Editing a nanobody against a Chloroflexota sugar phosphate isomerase/epimerase

The target is a sugar phosphate isomerase/epimerase from a Chloroflexota bacterium.

Target sequence: MNKTRVALLGTFADLHTHAIQYDLDELTRVVSETQPDLLGVEIERDEFERGDLGRAPIEVREALVPLARRSDAVIVPIGAASPDELRAPQAGLRAPLTRALDAALQALLKLANDARRVNSTWVGHSCGLICHLEEHTCGPRGRQAWKNTNERMLANIIAMVERDPGTRILAAVQCRRKHWLEPKMRAMPEIELVNYWEL

Starting nanobody, numbered sequentially along the chain: QVQLVESGGGLVQAGGSLRLSCAASGFTFSNYVRWWYRQAPGKEREWVAAISSRGSQTWYADSVKGRFTISRDNAKNTVYLQMNSLKPEDTAVYYCNVFVISRRSGFRDYWGQGTQVTVSA

Predicted structure:
């Protein structure tokens, strides 16, 4: 059975604009050196087709789409994040706990600081633990939004895989999604899940 | 010309069932993921379900999981949505969709015209 090589590239959203090594220029360099055939990005299909990037994460709008347009990579919209994802409850003891977990995640990402470390297995497990705790401390609306978005993004990634098994696929997803997506992709016999530097 | 045509919508009492169909013509989608979306009045269109090309993998929005079942018949180029235990909040226009990706031309998003499902209390 021919397998399709797929890599998830964890991104930082607004943190890419902070004073860190994994900024927008570094993200551009990483993707440019990877040279994927298909580049999955967090944007809705209709928004991308209209050229309306205003709601896209900054890394999609300012780095990934411009890079793909000057390369042979094909942009594939895989769905946009919901603002309700992992949303802290409005009141109760779980609200400050959820906010503290989000702050801890951002601190971990700033400490990891570079693309390879952030996308490594070790940091991925730490991020996964924090996100898992957030899934249990956020409100049910936040948990449902998180799950619905990840399921839909997974289905879009599978749609890329089912077309051409020789295709090299890089899906740029917020790094907190990797712990949810990777186990499910690893269970699929048609996917060879690799690190972005191995694609 | 590629067309997706939904059918099977209608009016049903809460707790009832409907089976939607989406037949495709002008192209064969046996190698593509098939999708269902819905849009209630005044709301954004929301994803409902998806099914892999062979039918071996299915994905559902949490709001419909356990009540809706997506299936496909590749010989008929058709995808189905069995909707059980319907609730008034399931009232919407239901759309089928195919997302076609090509290394040469990018992607194309094919949508049907939609079929109305109305669930009365």
């Amino acid at each position: 059975m021919n397998k399709t090589r797929v890599a998830l590239l964890g991104t930082f959203a607004d943190l890419h604009t902070h004073a860190i090594q994994y900024d927008l220029d570094e993200l551009t360099r990483v993707v440019s050196e990877t040279q994927p055939d298909l580049l999955g990005v967090e944007i809705e299909r209709d928004e991308f087709e209209r050229g309306d990037l205003g709601r896209a994460p900054i890394e999609v709008r300012e780095a990934l789409v411009p890079l793909a347009r000057r390369s042979d990579a094909v942009i594939v919209p895989i769905g946009a994040a919901s603002p309700d994802e992992l949303r802290a409850p409005q009141a109760g003891l779980r609200a400050p706990l959820t906010r503290a977990l989000d702050a801890a995640l951002q601190a971990l990402l700033k400490l990891a600081n570079d693309a390879r470390r952030v996308n490594s297995t070790w940091v991925g497990h730490s991020c996964g633990l924090i996100c898992h705790l957030e899934e249990h401390t956020c409100g049910p609306r936040g948990r449902q939004a998180w799950k619905n978005t990840n399921e839909r993004m997974l289905a879009n990634i599978i749609a890329m895989v089912e077309r051409d098994p020789g295709t090299r696929i890089l899906a740029a997803v917020q790094c907190r999604r990797k712990h949810w997506l990777e186990p499910k992709m690893r269970a699929m016999p048609e996917i060879e899940l690799v690190n972005y530097w191995e694609l | 010309q590629v067309q997706l045509v939904e059918s099977g919508g209608g009016l049903v009492q809460a707790g009832g069932s409907l089976r939607l169909s989406c037949a495709a013509s002008g192209f064969t989608f046996s190698n593509y993921v098939r999708w269902w979306y819905r849009q209630a009045p005044g709301k954004e269109r929301e994803w409902v379900a998806a099914i892999s090309s062979r039918g071996s993998q299915t994905w559902y929005a949490d709001s419909v999981k356990g009540r809706f079942t997506i299936s496909r018949d590749n010989a008929k180029n058709t995808v189905y949505l069995q909707m059980n235990s319907l609730k008034p909040e399931d009232t919407a226009v239901y759309y089928c969709n195919v997302f076609v990706i090509s290394r040469r031309s990018g992607f194309r998003d094919y949508w049907g015209q939609g079929t109305q499902v109305t669930v009365s209390a």

All structures and effects here come from computational prediction, and none has been measured.

What does S52K do? The nanobody's S52, in CDR2, only grazes target E162.

Prediction: Binding is much weaker, and the starting design remains the parent. The lysine lies against target I158 and E162 and forms a salt bridge with E190. These contacts look favorable and do not explain the loss.

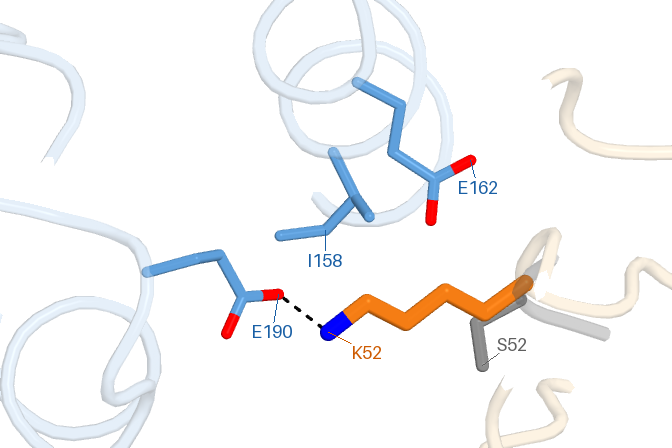
S52K with target I158, E162 and E190, showing the old side chain in gray, the new one in orange and the target in blue. Only one of the repeated predictions is pictured each time, with dashes for its possible hydrogen bonds; the description keeps to bonds found in a majority of the models.

How do Y32F and S102D fare together? Y32 in CDR1 rests on target R163, and S102 in CDR3 brushes target V74.

Prediction: The pair is harmful and is dropped. Both new residues keep the same neighbors. Losing the tyrosine hydroxyl or putting a charge beside a hydrophobic valine could be responsible.

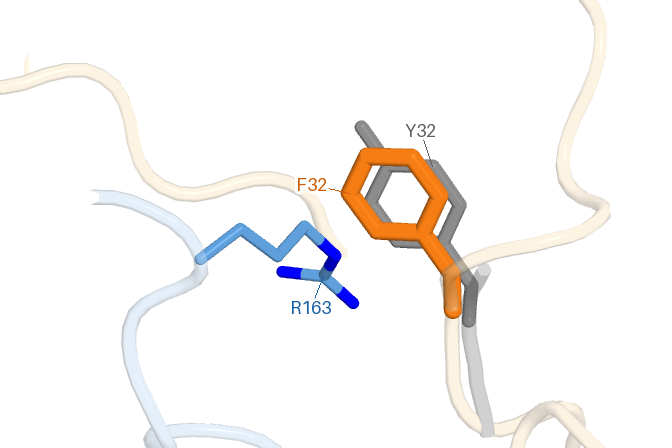
Y32F with target R163.

What about Q57R, N97H and D109N? Q57 in CDR2 lightly touches target M188. In CDR3, N97 hydrogen-bonds to target R45, while D109 forms a salt bridge with that arginine and sits near the like-charged target E49.

Prediction: The effect is strongly negative, so the parent stays. No reliable binding pose emerges. Changing both polar partners of target R45 may be costly, but no edit can be singled out.

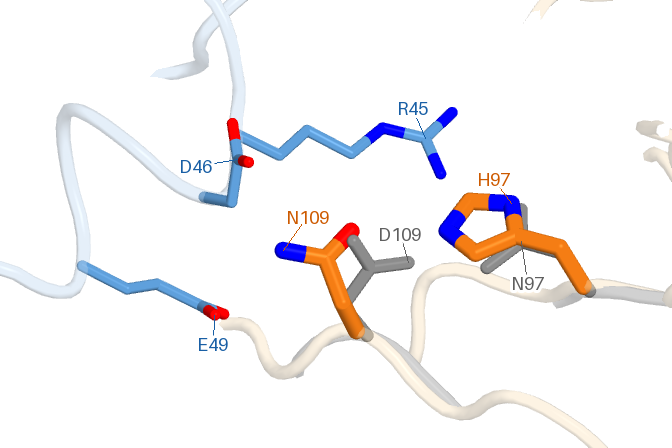
D109N and N97H overlaid on the parent's pose, with target R45, D46 and E49.

What happens with Y32L, F99G and R103Q? Y32 leans on target R163. In CDR3, F99 contacts target R45 and V76, and R103 makes a salt bridge with target D37.

Prediction: The edits severely impair binding and are discarded. The nanobody's placement becomes uncertain. Removing aromatic surface and a charge pair, while loosening the loop with glycine, may be too much at once.

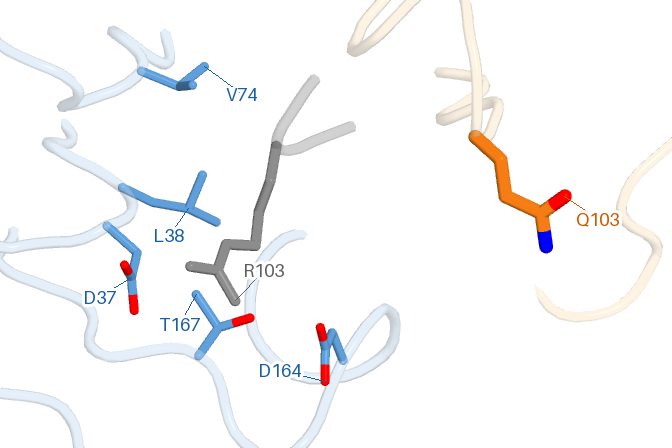
R103Q overlaid on the parent's pose, with target D37, L38, V74, D164 and T167.

Do N31H and V33T make a difference? Both are in CDR1, where N31 skims target E162 and R163, and V33 sits against target A159.

Prediction: The pair is harmless but offers no clear gain, so it is not kept. H31 stays peripheral. T33, similar in shape to valine, retains the A159 contact and adds hydrogen bonding to E162, perhaps only enough to repay the water its hydroxyl gives up.

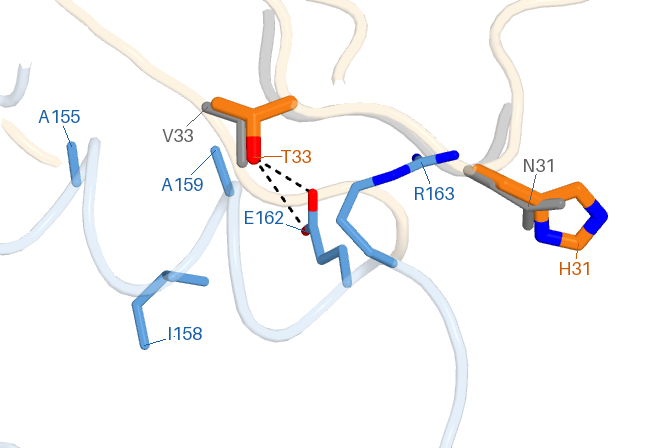
V33T and N31H with target A155, I158, A159, E162 and R163.

What is the effect of F107K? This CDR3 phenylalanine lies against target R45, F48, E49 and P77.

Prediction: Binding is far weaker, and the parent is unchanged. There is no dependable pose. Lysine probably cannot replace a flat ring against F48 and P77, and its charge may be repelled by target R45.

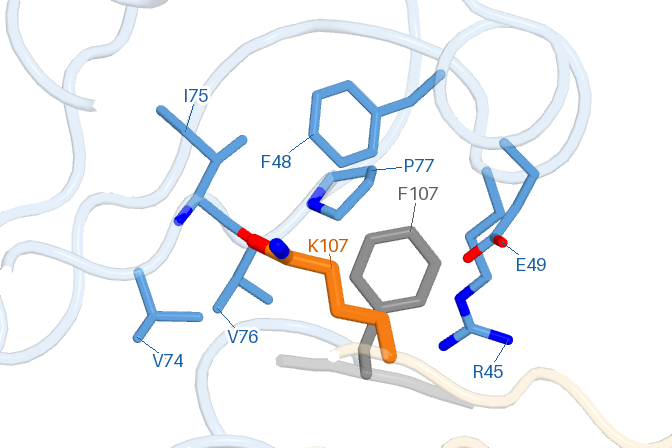
F107K with target R45, F48, E49 and V74 through P77.

How about I101L with G106S, both in CDR3? I101 nestles among target L38, V76, A159 and M160, and G106 just reaches target V74.

Prediction: This design is very harmful to binding and is set aside. It has no settled pose. Leucine branches farther from the backbone than isoleucine and may fit this hydrophobic patch poorly, or the loop may need glycine's flexibility.

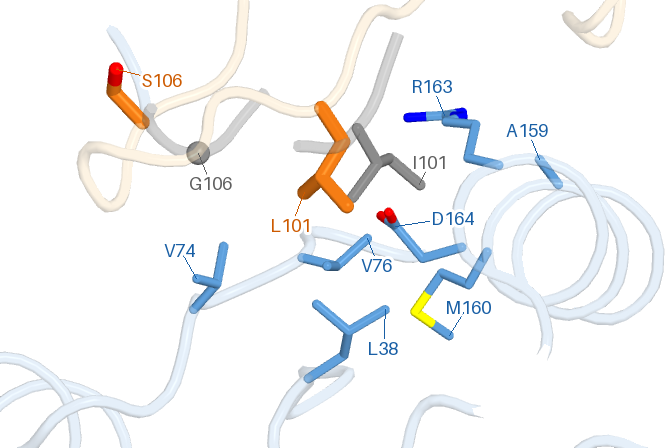
I101L and G106S with target L38, V74, V76, A159, M160, R163 and D164.

And I101M with G106W? These replace the same isoleucine on the target's hydrophobic patch and the same glycine near V74.

Prediction: The effect is again strongly negative, and neither edit is kept. The pose is unresolved. Methionine lacks isoleucine's compact shape and tryptophan could crowd the loop, so either might be the cause.

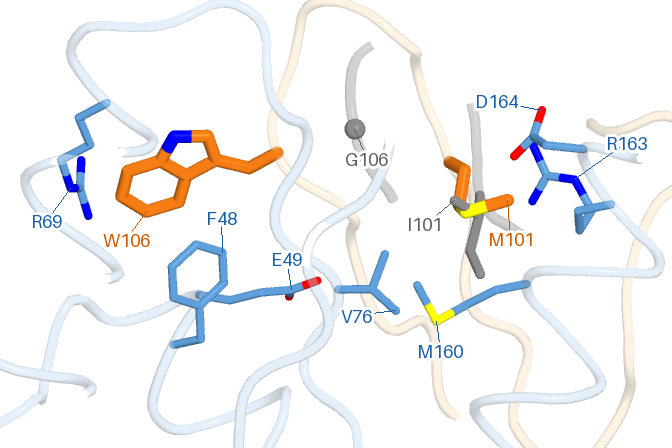
I101M and G106W with target F48, E49, R69, V76, M160, R163 and D164.

What comes of V33I, S53T and S102I? V33 meets target A159, S53 in CDR2 hydrogen-bonds to target E162, and S102 grazes target V74.

Prediction: Together they greatly weaken binding, leaving the parent in place. No trustworthy pose is found. Every edit adds bulk, which may prevent a close approach to the helix bearing A159 and E162.

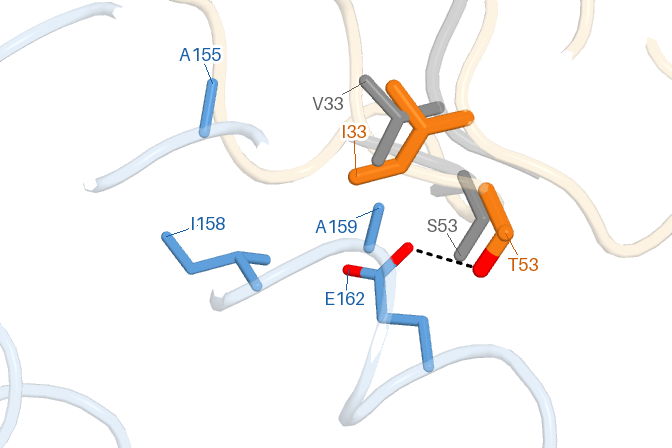
V33I and S53T with target A155, I158, A159 and E162.

What does N31G do on its own? The asparagine has only glancing contact with target E162 and R163.

Prediction: The edit is helpful, and this design becomes the parent. G31 makes a backbone hydrogen bond to R163, so a better approach to that arginine may account for the gain.

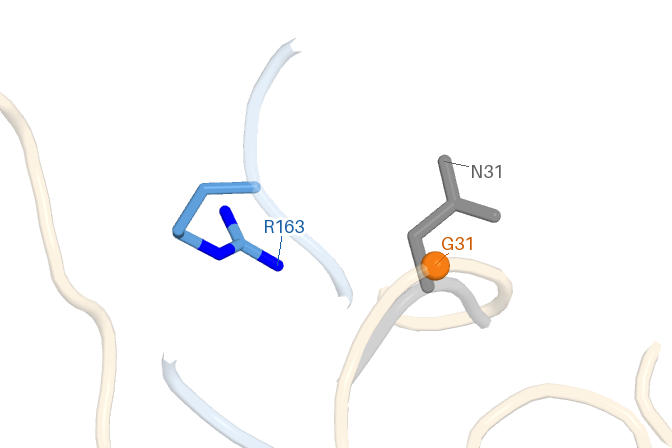
N31G with target R163.

What if G31N is combined with S56V? G31 has its backbone bond to target R163, while S56 in CDR2 has no lasting target contact.

Prediction: Binding is weaker, so G31 and S56 stay. The bond to R163 disappears, as do the contact between nanobody V33 and target I158 and the salt bridge between nanobody R103 and target D37. V56 remains out of contact. Undoing the previous edit is the likelier cause, although the valine may contribute.

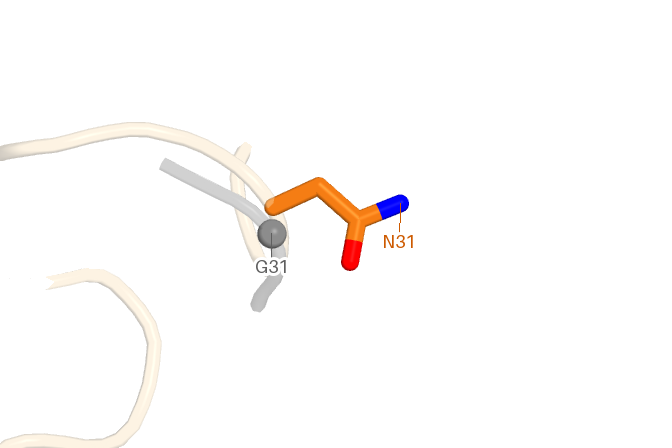
G31N, with no target residue close enough to be drawn.

How does I101L fare alongside S102T? In this parent, I101 touches target R163 as well as L38, V76, A159 and M160, and S102 skirts target V74.

Prediction: The pair sharply impairs binding and is dropped. The pose is again uncertain. Every design that replaces I101 loses heavily, suggesting that its shape matters, though it is never edited alone.

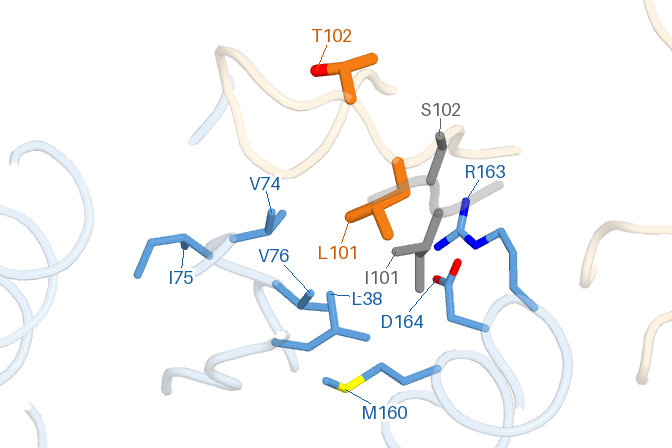
I101L and S102T with target L38, V74, I75, V76, M160, R163 and D164.

What do Q57Y and F107Y bring? Q57 now rests on target M188, and F107 on target F48, E49 and P77.

Prediction: They strengthen binding, and both pass into the new parent. Y57 spans target M188 and E190, hydrogen-bonding to the glutamate. Y107 keeps a ring against F48 and P77 and also touches target R45. Tyrosine plausibly suits these mixed hydrophobic and charged surfaces, but the edits' separate contributions are unknown.

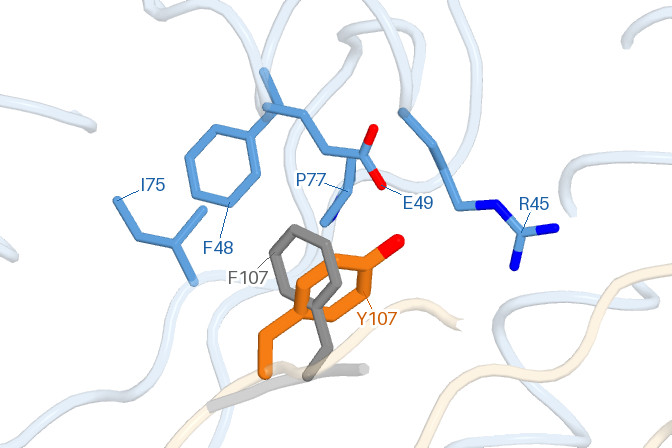
F107Y with target R45, F48, E49, I75 and P77.

What follows from R54K, F99P and D109N? R54 in CDR2 has no steady partner, and F99 covers target R45, V76 and A159. D109 pairs with target R45 but also presses against the negative E49.

Prediction: The effect is positive, and this design becomes the parent. K54 stays clear of the target, and P99 only brushes target R45. N109 gives up the salt bridge but still touches that arginine and hydrogen-bonds to E49. Relieving charge repulsion may help, and proline may stiffen CDR3. Neither idea is tested alone, and the earlier loss with D109N shows that its company matters.

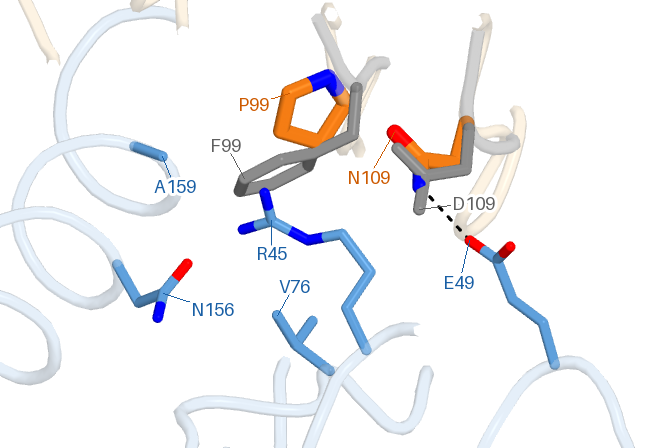
D109N and F99P with target R45, E49, V76, N156 and A159.

What does G31Y change? In the current parent, G31 makes only faint contact with target E162 and R163.

Prediction: Binding is essentially unchanged, and glycine is retained. The tyrosine lies against R163. There is evidently room for a large side chain, so small size alone is unlikely to explain glycine's earlier benefit.

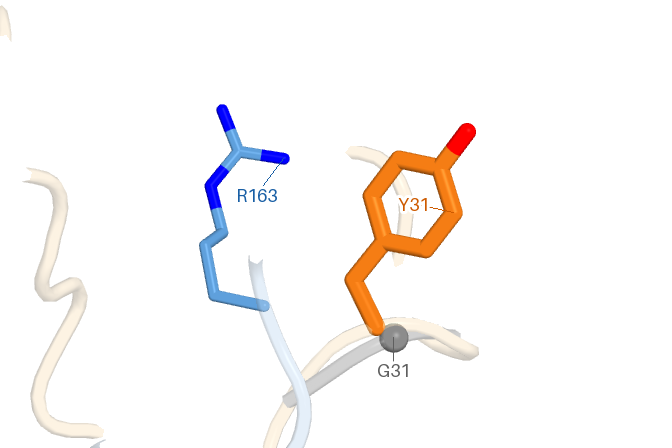
G31Y with target R163.

The best design overall carries N31G, R54K, Q57Y, F99P, F107Y and D109N. Its modelled interface is confident, and its predicted binding is much stronger than the starting nanobody's.

Final sequence: QVQLVESGGGLVQAGGSLRLSCAASGFTFSGYVRWWYRQAPGKEREWVAAISSKGSYTWYADSVKGRFTISRDNAKNTVYLQMNSLKPEDTAVYYCNVPVISRRSGYRNYWGQGTQVTVSA

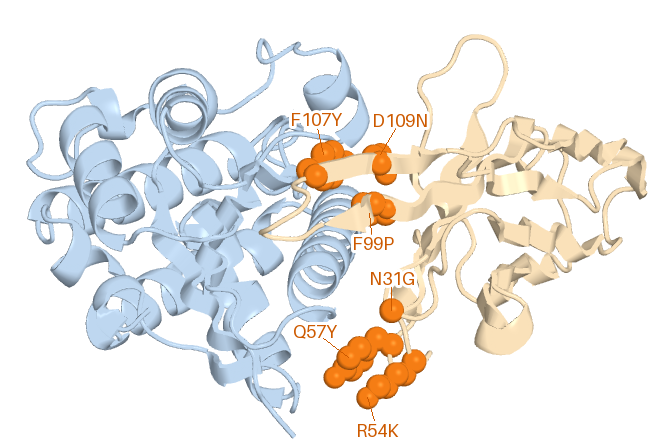
The final complex, with the target pale blue, the nanobody pale orange and side chains that differ from the start as orange spheres.

For this target, the predictions favor isoleucine at nanobody position 101, against target L38, V76, A159 and M160, and an aromatic ring at 107, against target F48 and P77. Along the target helix from A155 to E162, the favored designs keep nanobody V33, W35 and W59 for hydrophobic contact and S53 for hydrogen bonding.

Around these, nanobody Y32 meets target R163, Y57 reaches target M188 and E190, and R103 pairs with target D37 and D164. Neutral polar N97 and N109 suit the mixed charges of target R45 and E49. Position 31 does well with glycine or tyrosine, and 99 accepts proline in the final combination.

The clearest things to avoid are lysines at 52 and 107, each predicted to be very harmful alone. Replacing I101 or G106, or enlarging 33, 53 and 102 together, also looks risky, though that evidence comes only from combined edits.